A proline in a loop, with a strand of mostly nonpolar residues nearby, is the landmark of this site on large ribosomal subunit protein bL9 from unclassified Gammaproteobacteria.

Target sequence: MKVLLLKKIKNLGDIGKEVSVKSGYARNYLLPKKLALLPNKENIKIIEDKKKELQVAEEALKNEALQIKDKLKEYTISFKAQVQEEDKIFGSITLQNIIERLIQDGFNLEKKNVNLPSGPIKNLGTFAVNISLHSDVSVDISVVVEKEETVTS

The starting design was a three-helix minibinder of 94 residues: SVILDKIARAIARSGGNLSRRERRRLIRRLRRLIRRLRKQIVHLEAQITQKRQMIRDGEGDEDRLRRLVRFYRRYIRALNREIRQARRLIRQLQ

Structure prediction before any mutation:
Amino acid sequence: MKVLLLKKIKNLGDIGKEVSVKSGYARNYLLPKKLALLPNKENIKIIEDKKKELQVAEEALKNEALQIKDKLKEYTISFKAQVQEEDKIFGSITLQNIIERLIQDGFNLEKKNVNLPSGPIKNLGTFAVNISLHSDVSVDISVVVEKEETVTS
Amino acid sequence: SVILDKIARAIARSGGNLSRRERRRLIRRLRRLIRRLRKQIVHLEAQITQKRQMIRDGEGDEDRLRRLVRFYRRYIRALNREIRQARRLIRQLQ
Repeated sequence: MKVLLLKKIKNLGDIGKEVSVKSGYARNYLLPKKLALLPNKENIKIIEDKKKELQVAEEALKNEALQIKDKLKEYTISFKAQVQEEDKIFGSITLQNIIERLIQDGFNLEKKNVNLPSGPIKNLGTFAVNISLHSDVSVDISVVVEKEETVTS
Repeated sequence: SVILDKIARAIARSGGNLSRRERRRLIRRLRRLIRRLRKQIVHLEAQITQKRQMIRDGEGDEDRLRRLVRFYRRYIRALNREIRQARRLIRQLQ
């Protein structure tokens, strides 16, 4: 039984592909779940319109991500930490701490967007972080950990 | 690099007049930094190997895994640059 896919389905194909499947699979799963359409002229038009809509939405998301990337290129996170000995800090700078600073500075990001390859930072220095903004858009930023001044009130 | 900048400035301020004890202290600090950076490189190389195996096995999102591998390789290059800078400073101090 031939059907037109309404979305990407793993091991079947991408939106708009005409595939042959077992009739039971089409009638009891793909068609009722609106994962596919019967291949007729009206339904081909529906799929073309859906592809255009999805393409427009994807381009909007990508353009938004590119704007955020441009802002992040000029951005460096700085943390001050008390030193336990030499270059080792008391405690650590965690992925959560980095996310909180990013949100505070106006970047609406989640843990899934941010890769801290070192894990929790336990030393002074400069550490790379990768931020994934979109499937095609990412940016590297620097996290700088510096010694906190010891003069306090 | 913050650590390297601090040490480079200390060498410059001294005009080359660091005592033998001070030079040995800085060399030890630079060697500890190099060991820490090498451990991080080993960790990143293991992550690259794991991600490449996942790509071969068809496990996970291949495009995301390839982006992570590219990021890890960029970071390894940066870490190697720091190690080279640290070695240059050790040679100056010897």

That proline, the target's Pro117, was surrounded by His43 and Leu44 from the binder's second helix and Phe71, Tyr72 and Tyr75 from its third. Elsewhere, binder arginines paired with the target's Glu86, Asp87 and Asp140. Every structure and binding outcome here was computed, and none was checked by experiment. Each mutant was made from, and compared with, the best design up to that point, called the incumbent.

## Ile41Val

Ile41Val left predicted binding about the same. Neither isoleucine nor the smaller valine kept up any contact with the target from this spot in helix 2, so the missing carbon probably mattered little to the interface. The starting design remained the incumbent.

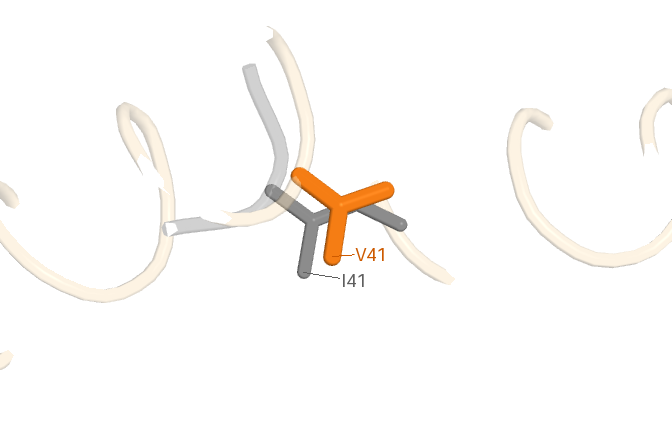
Ile41Val, with the old side chain in gray and the new in orange; target residues, blue in close-ups, are too distant to appear. Here and below, any dashes link polar atoms that lie close in one sampled model; a bond that most other predictions lack is treated as absent in the text.

## Arg36Asn + Tyr75Met

With Arg36Asn + Tyr75Met, predicted binding was much weaker. Arg36 in helix 2 had rested against the target's Asn123, and Tyr75 in helix 3 against its Pro117 and Ala128. The mutant could not be placed reliably on the target. Asparagine lacks arginine's reach and methionine lacks tyrosine's flat ring, so either mutation could have been responsible.

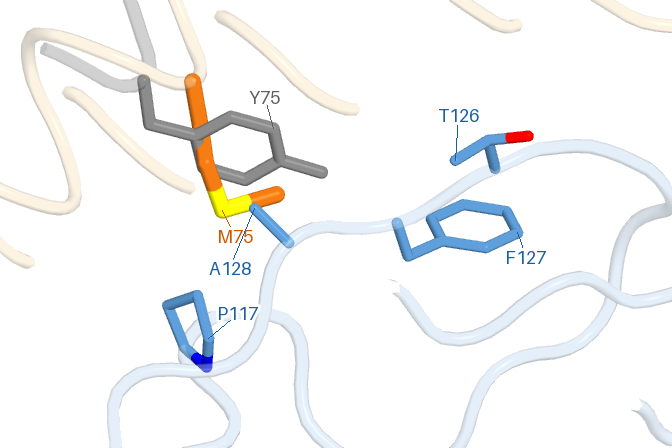
Tyr75Met beside the target's Pro117, Thr126, Phe127 and Ala128.

## Arg36Leu + Leu44Asn

Arg36Leu + Leu44Asn weakened predicted binding greatly and left the bound position uncertain. Both positions lie in helix 2, where Arg36 had met the target's Asn123 and Leu44 its Pro117. Leucine offers no polar group to an amide, and asparagine is a poor match for proline's hydrocarbon ring, but the two effects could not be separated.

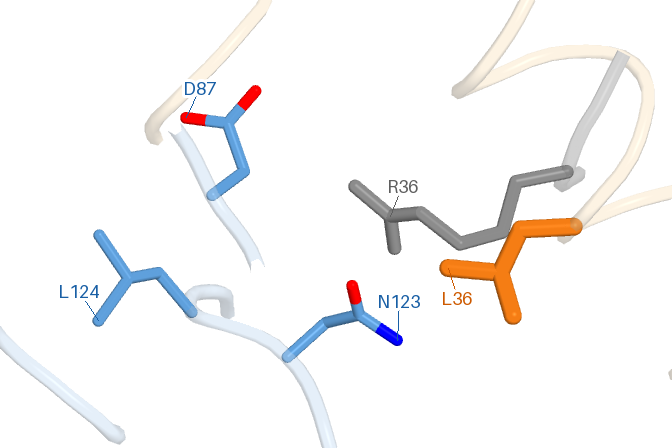
Arg36Leu with the target's Asp87, Asn123 and Leu124.

## Arg74His

Predicted binding became much weaker with Arg74His. Arg74 in helix 3 had formed a salt bridge with the target's Asp140, and no dependable complex emerged once it was replaced. Histidine is shorter and mostly uncharged at neutral pH, which suggests that the starting design relied heavily on this charge pair.

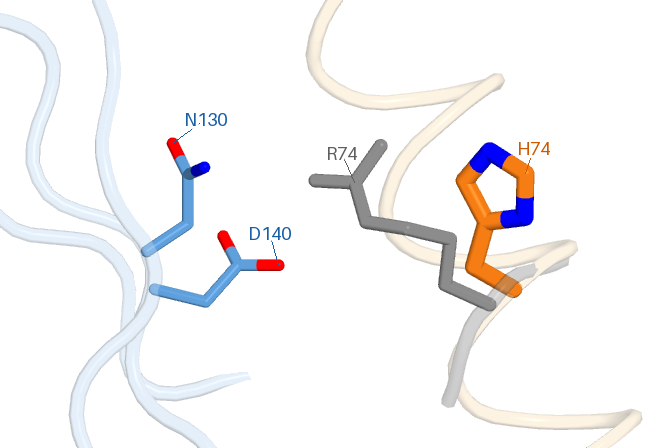
Arg74His near the target's Asn130 and Asp140.

## Gln40Leu + Phe71Leu

The mutant Gln40Leu + Phe71Leu had far weaker predicted binding, with no trustworthy placement. Gln40 in helix 2 had only grazed the target's Ser118, whereas Phe71 in helix 3 had spread across its Pro117, Ala128, Val129, Asn130 and Asp140. Loss of that broad ring is the likelier cause, although neither mutation was tried alone.

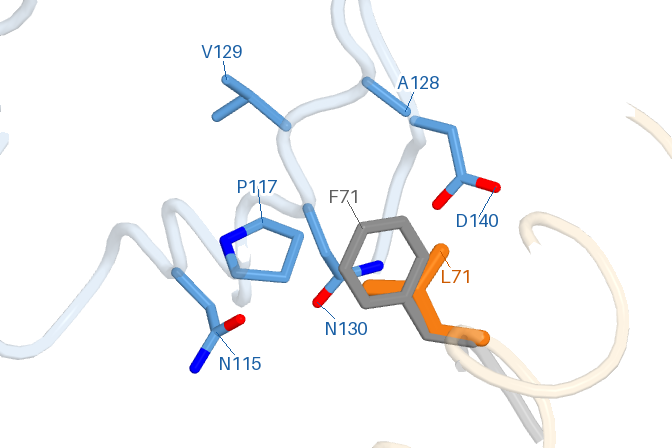
Phe71Leu, overlaid on the earlier design's pose, among the target's Asn115, Pro117, Ala128, Val129, Asn130 and Asp140.

## Leu68Asn

Leu68Asn made predicted binding stronger. Leu68 in helix 3 had simply leaned on the target's Asn115, and the new asparagine formed a hydrogen bond with it. The binder's Phe71 also gained contact with Asn115. An amide can both donate and accept hydrogen bonds, so it probably suited this polar partner better than a hydrocarbon of similar size. This mutant became the incumbent.

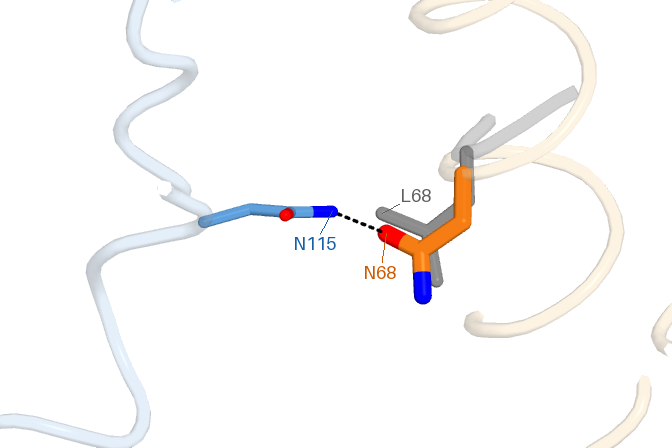
Leu68Asn and the target's Asn115.

## Ile3Val + Ala78Met

Predicted binding was stronger with Ile3Val + Ala78Met, and both mutations were carried forward. In helix 1, Val3 lay against the target's Asp87 and Leu124, as isoleucine had. In helix 3, Met78 just reached the target's Thr126, where alanine had made no lasting contact. Meanwhile the binder's Tyr75 lost a hydrogen bond to the target backbone at Ala128. These changes do not clearly explain the gain, and neither mutation can be credited alone.

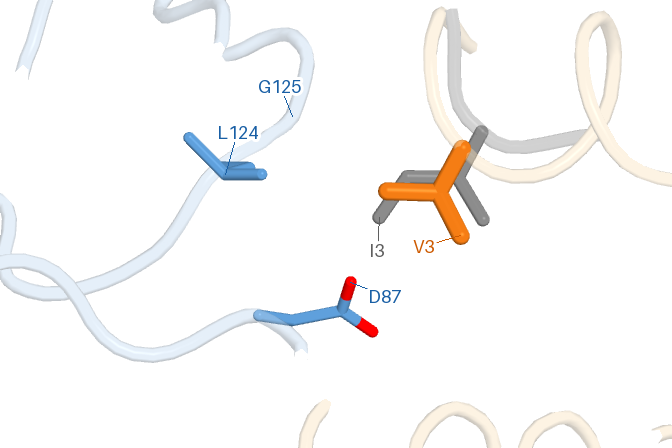
Ile3Val next to the target's Asp87, Leu124 and Gly125.

## Arg67Gln + Tyr75Phe

Arg67Gln + Tyr75Phe, both in helix 3, gave weaker predicted binding. Arg67 had hydrogen-bonded to the target backbone at Ser135. Glutamine kept that link and added bonds to the target's Ser132 and the backbone of His134, while the binder's Asp63 and Arg64 settled against Ser135 and Ser132, respectively. Phe75 still covered the target's Pro117 and Ala128. The added contacts leave the decline unexplained, though losing arginine's charge or tyrosine's hydroxyl may have outweighed them.

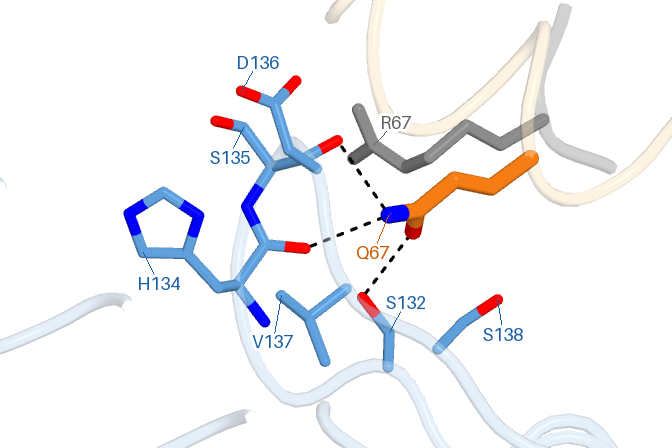
Arg67Gln with the target's Ser132 and the stretch from His134 to Ser138.

## Arg67Trp

Much weaker predicted binding followed Arg67Trp. Tryptophan gave up the hydrogen bond to the target's Ser135 backbone, instead bonding to its Asn130 and lying against Ser138. Further along helix 3, the binder's Tyr72 lost its hydrogen bond to the target's Asn115. The bulky ring may have found new partners at the expense of the surrounding fit.

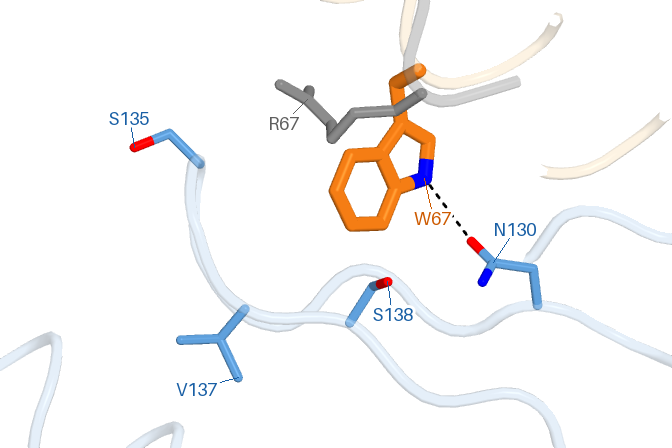
Arg67Trp amid the target's Asn130, Ser135, Val137 and Ser138.

## Tyr75Phe

On its own, Tyr75Phe left predicted binding far weaker and the complex poorly defined. Tyrosine had sat on the target's Pro117 and Ala128, and phenylalanine lacks only its hydroxyl. That group therefore appears to matter, although the incumbent's contacts do not show why. The same mutation had cost less alongside Arg67Gln, so its effect seems to depend on the rest of the sequence.

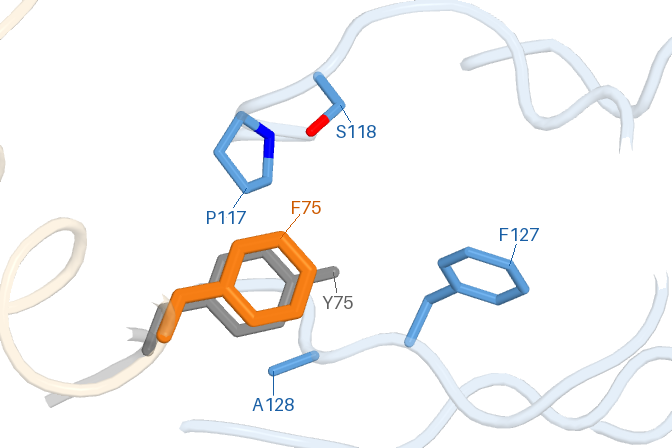
Tyr75Phe by the target's Pro117, Ser118, Phe127 and Ala128.

## His43Met + Thr49Arg

His43Met + Thr49Arg made no appreciable difference to predicted binding, and the incumbent stayed. His43 in helix 2 had hydrogen-bonded to the target backbone at Pro117, whereas methionine only brushed Pro117 and Ser118. Position 49, in the same helix, had no persistent target contact as either threonine or arginine.

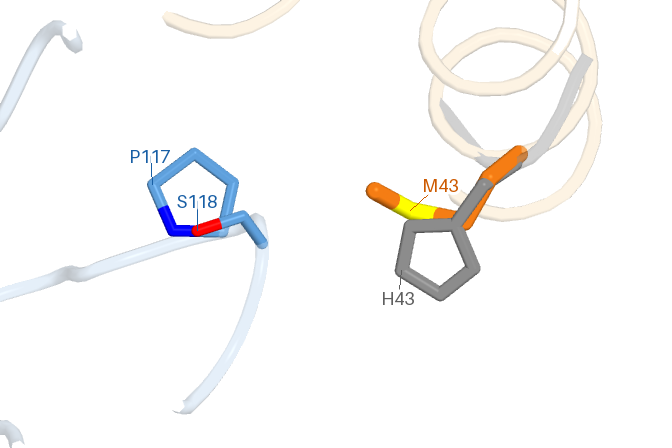
His43Met, from the double mutant, with the target's Pro117 and Ser118.

## Arg74Glu + Glu82Arg

For Arg74Glu + Glu82Arg, predicted binding was much weaker, and no convincing bound arrangement was found. The swap preserved the net charge of helix 3 but put an acid where Arg74 had paired with the target's Asp140. Repulsion there is a plausible cause. Glu82 had only skimmed the target's Thr126, but its replacement may also have contributed.

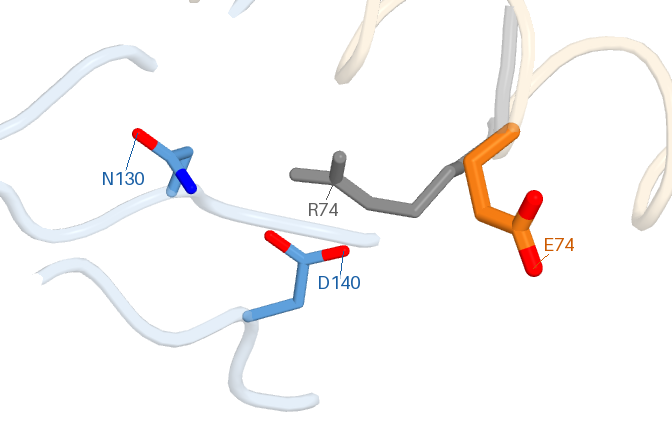
Arg74Glu, superimposed on the earlier design's pose, near the target's Asn130 and Asp140.

## His43Met

Predicted binding was essentially unchanged by His43Met alone, and the mutation was not kept. Once more, a hydrogen bond to the target's Pro117 backbone gave way to glancing contact with Pro117 and Ser118. Either that bond contributed little or methionine's light contact made up for it.

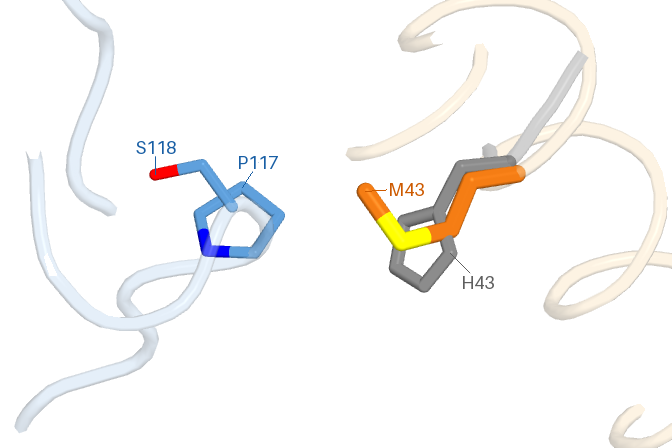
His43Met as a single mutation, beside the target's Pro117 and Ser118.

## Val3Phe + Arg29Lys

Val3Phe + Arg29Lys weakened predicted binding. Val3 had nestled against the target's Asp87 and Leu124, while Arg29 in helix 2 had touched its Glu86 and formed a salt bridge with Asp87. Neither replacement held a contact. The binder's Arg36 took over the bridge to Asp87, and its Tyr75 gained contact with the target's Phe127 and a hydrogen bond to the Ala128 backbone, evidently without making up the loss. Phenylalanine may have been too bulky, or lysine too short despite its matching charge.

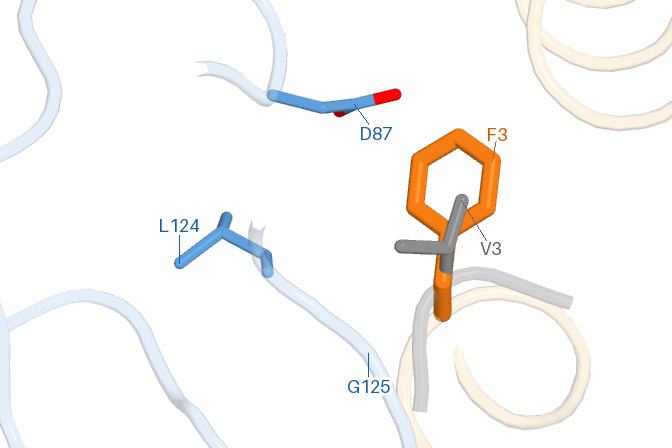
Val3Phe with the target's Asp87, Leu124 and Gly125.

## Glu82Leu

With Glu82Leu, predicted binding was far weaker. Glu82 in helix 3 had made only marginal contact with the target's Thr126, and leucine made none that lasted, so the contacts do not account for so large an effect. One possibility is that the glutamate helped stabilize this arginine-rich binder through its negative charge.

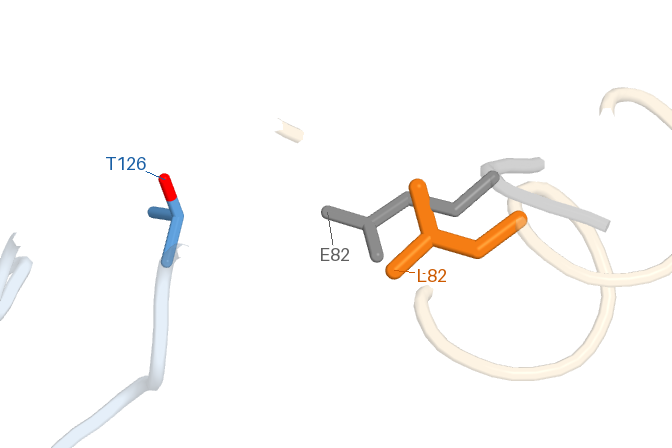
Glu82Leu and the target's Thr126.

## Arg67Glu + Tyr72Asp

Arg67Glu + Tyr72Asp resulted in much weaker predicted binding, and the binder's position on the target was unresolved. Arg67 had bonded to the target's Ser135 backbone, while Tyr72 had bonded to its Asn115 and rested on Pro117. Glutamate cannot donate a hydrogen bond as arginine does, and aspartate has no ring to cover a proline. Added negative charge on helix 3 may also have been unwelcome near the target's Asp140.

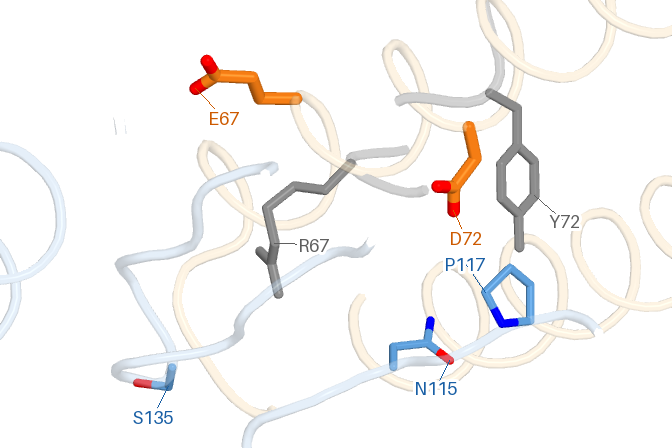
Arg67Glu + Tyr72Asp with the target's Asn115, Pro117 and Ser135.

## Val2Tyr + Leu44Phe

Predicted binding was weaker for Val2Tyr + Leu44Phe. Val2 in helix 1 had touched the target's Val144 and Glu146. Tyrosine kept these, reached its Leu124 and Gly125, and made hydrogen bonds involving backbone atoms with Thr126 and Lys147. Phe44 stayed on the target's Pro117, as leucine had. However, the binder's Arg64 lost its hydrogen bond to the target's Lys112 backbone, and Tyr72 lost its bond to Asn115. One or both larger rings may have shifted how helix 3 sat.

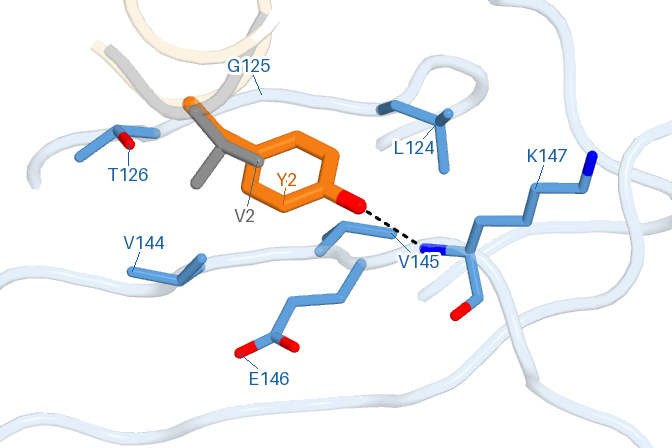
Val2Tyr between the target's Leu124 to Thr126 and Val144 to Lys147.

## Arg74His in a different background

Arg74His, now made in the incumbent carrying Ile3Val + Leu68Asn + Ala78Met, gave weaker predicted binding. The salt bridge to the target's Asp140 dwindled to a faint touch. The penalty was smaller than in the starting design, perhaps because the retained mutations helped hold the binder in place.

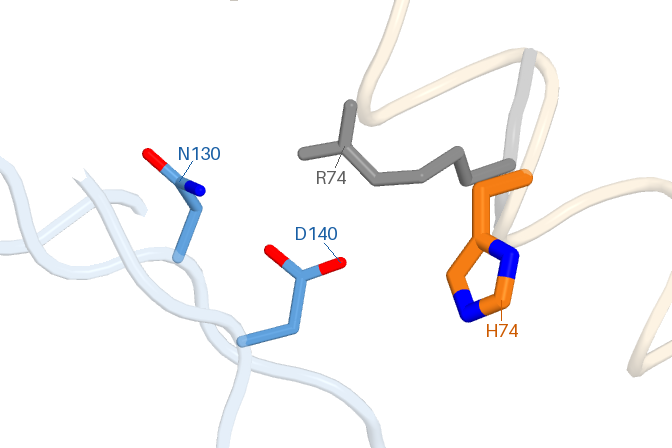
Arg74His in the later background, with the target's Asn130 and Asp140.

## What the target wants

The best design overall carried Ile3Val + Leu68Asn + Ala78Met, with stronger predicted binding than the start and a confidently modelled interface.

Final sequence: SVVLDKIARAIARSGGNLSRRERRRLIRRLRRLIRRLRKQIVHLEAQITQKRQMIRDGEGDEDRLRRNVRFYRRYIRMLNREIRQARRLIRQLQ

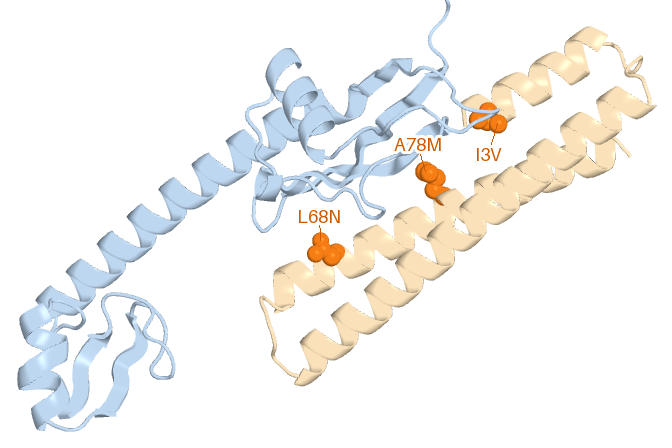
The whole final complex, with the target in pale blue, the binder in pale orange and the side chains changed by Ile3Val + Leu68Asn + Ala78Met as orange spheres.

The predictions favor a binder that surrounds the target's Pro117 and the strand around Ala128 with Phe71, Tyr72 and Tyr75, supported by Leu44. The evidence is most direct at binder position 75, where even phenylalanine fell short. The other positions were changed only in double mutants.

Around that core, they favor matched polar partners: asparagine at 68 for the target's Asn115, arginine at 74 for its Asp140, and arginine at 67 for its Ser135 backbone. Glutamate at 82 is worth keeping despite its slight contact. The best design also set valines at 2 and 3 against the target and arginines at 29 and 32 against its acidic Glu86 and Asp87, though their individual worth was not isolated. Val3 and Met78 were favored as a pair, while positions 41, 43 and 49 tolerated the mutations tried.

The predictions argue against putting acids in place of the contacting arginines and tyrosines of helix 3, trimming its aromatic side chains, or adding bulky rings around them. Extra contacts were no guarantee of stronger predicted binding, particularly when the hydrogen bond from the binder's Tyr72 to the target's Asn115 was lost.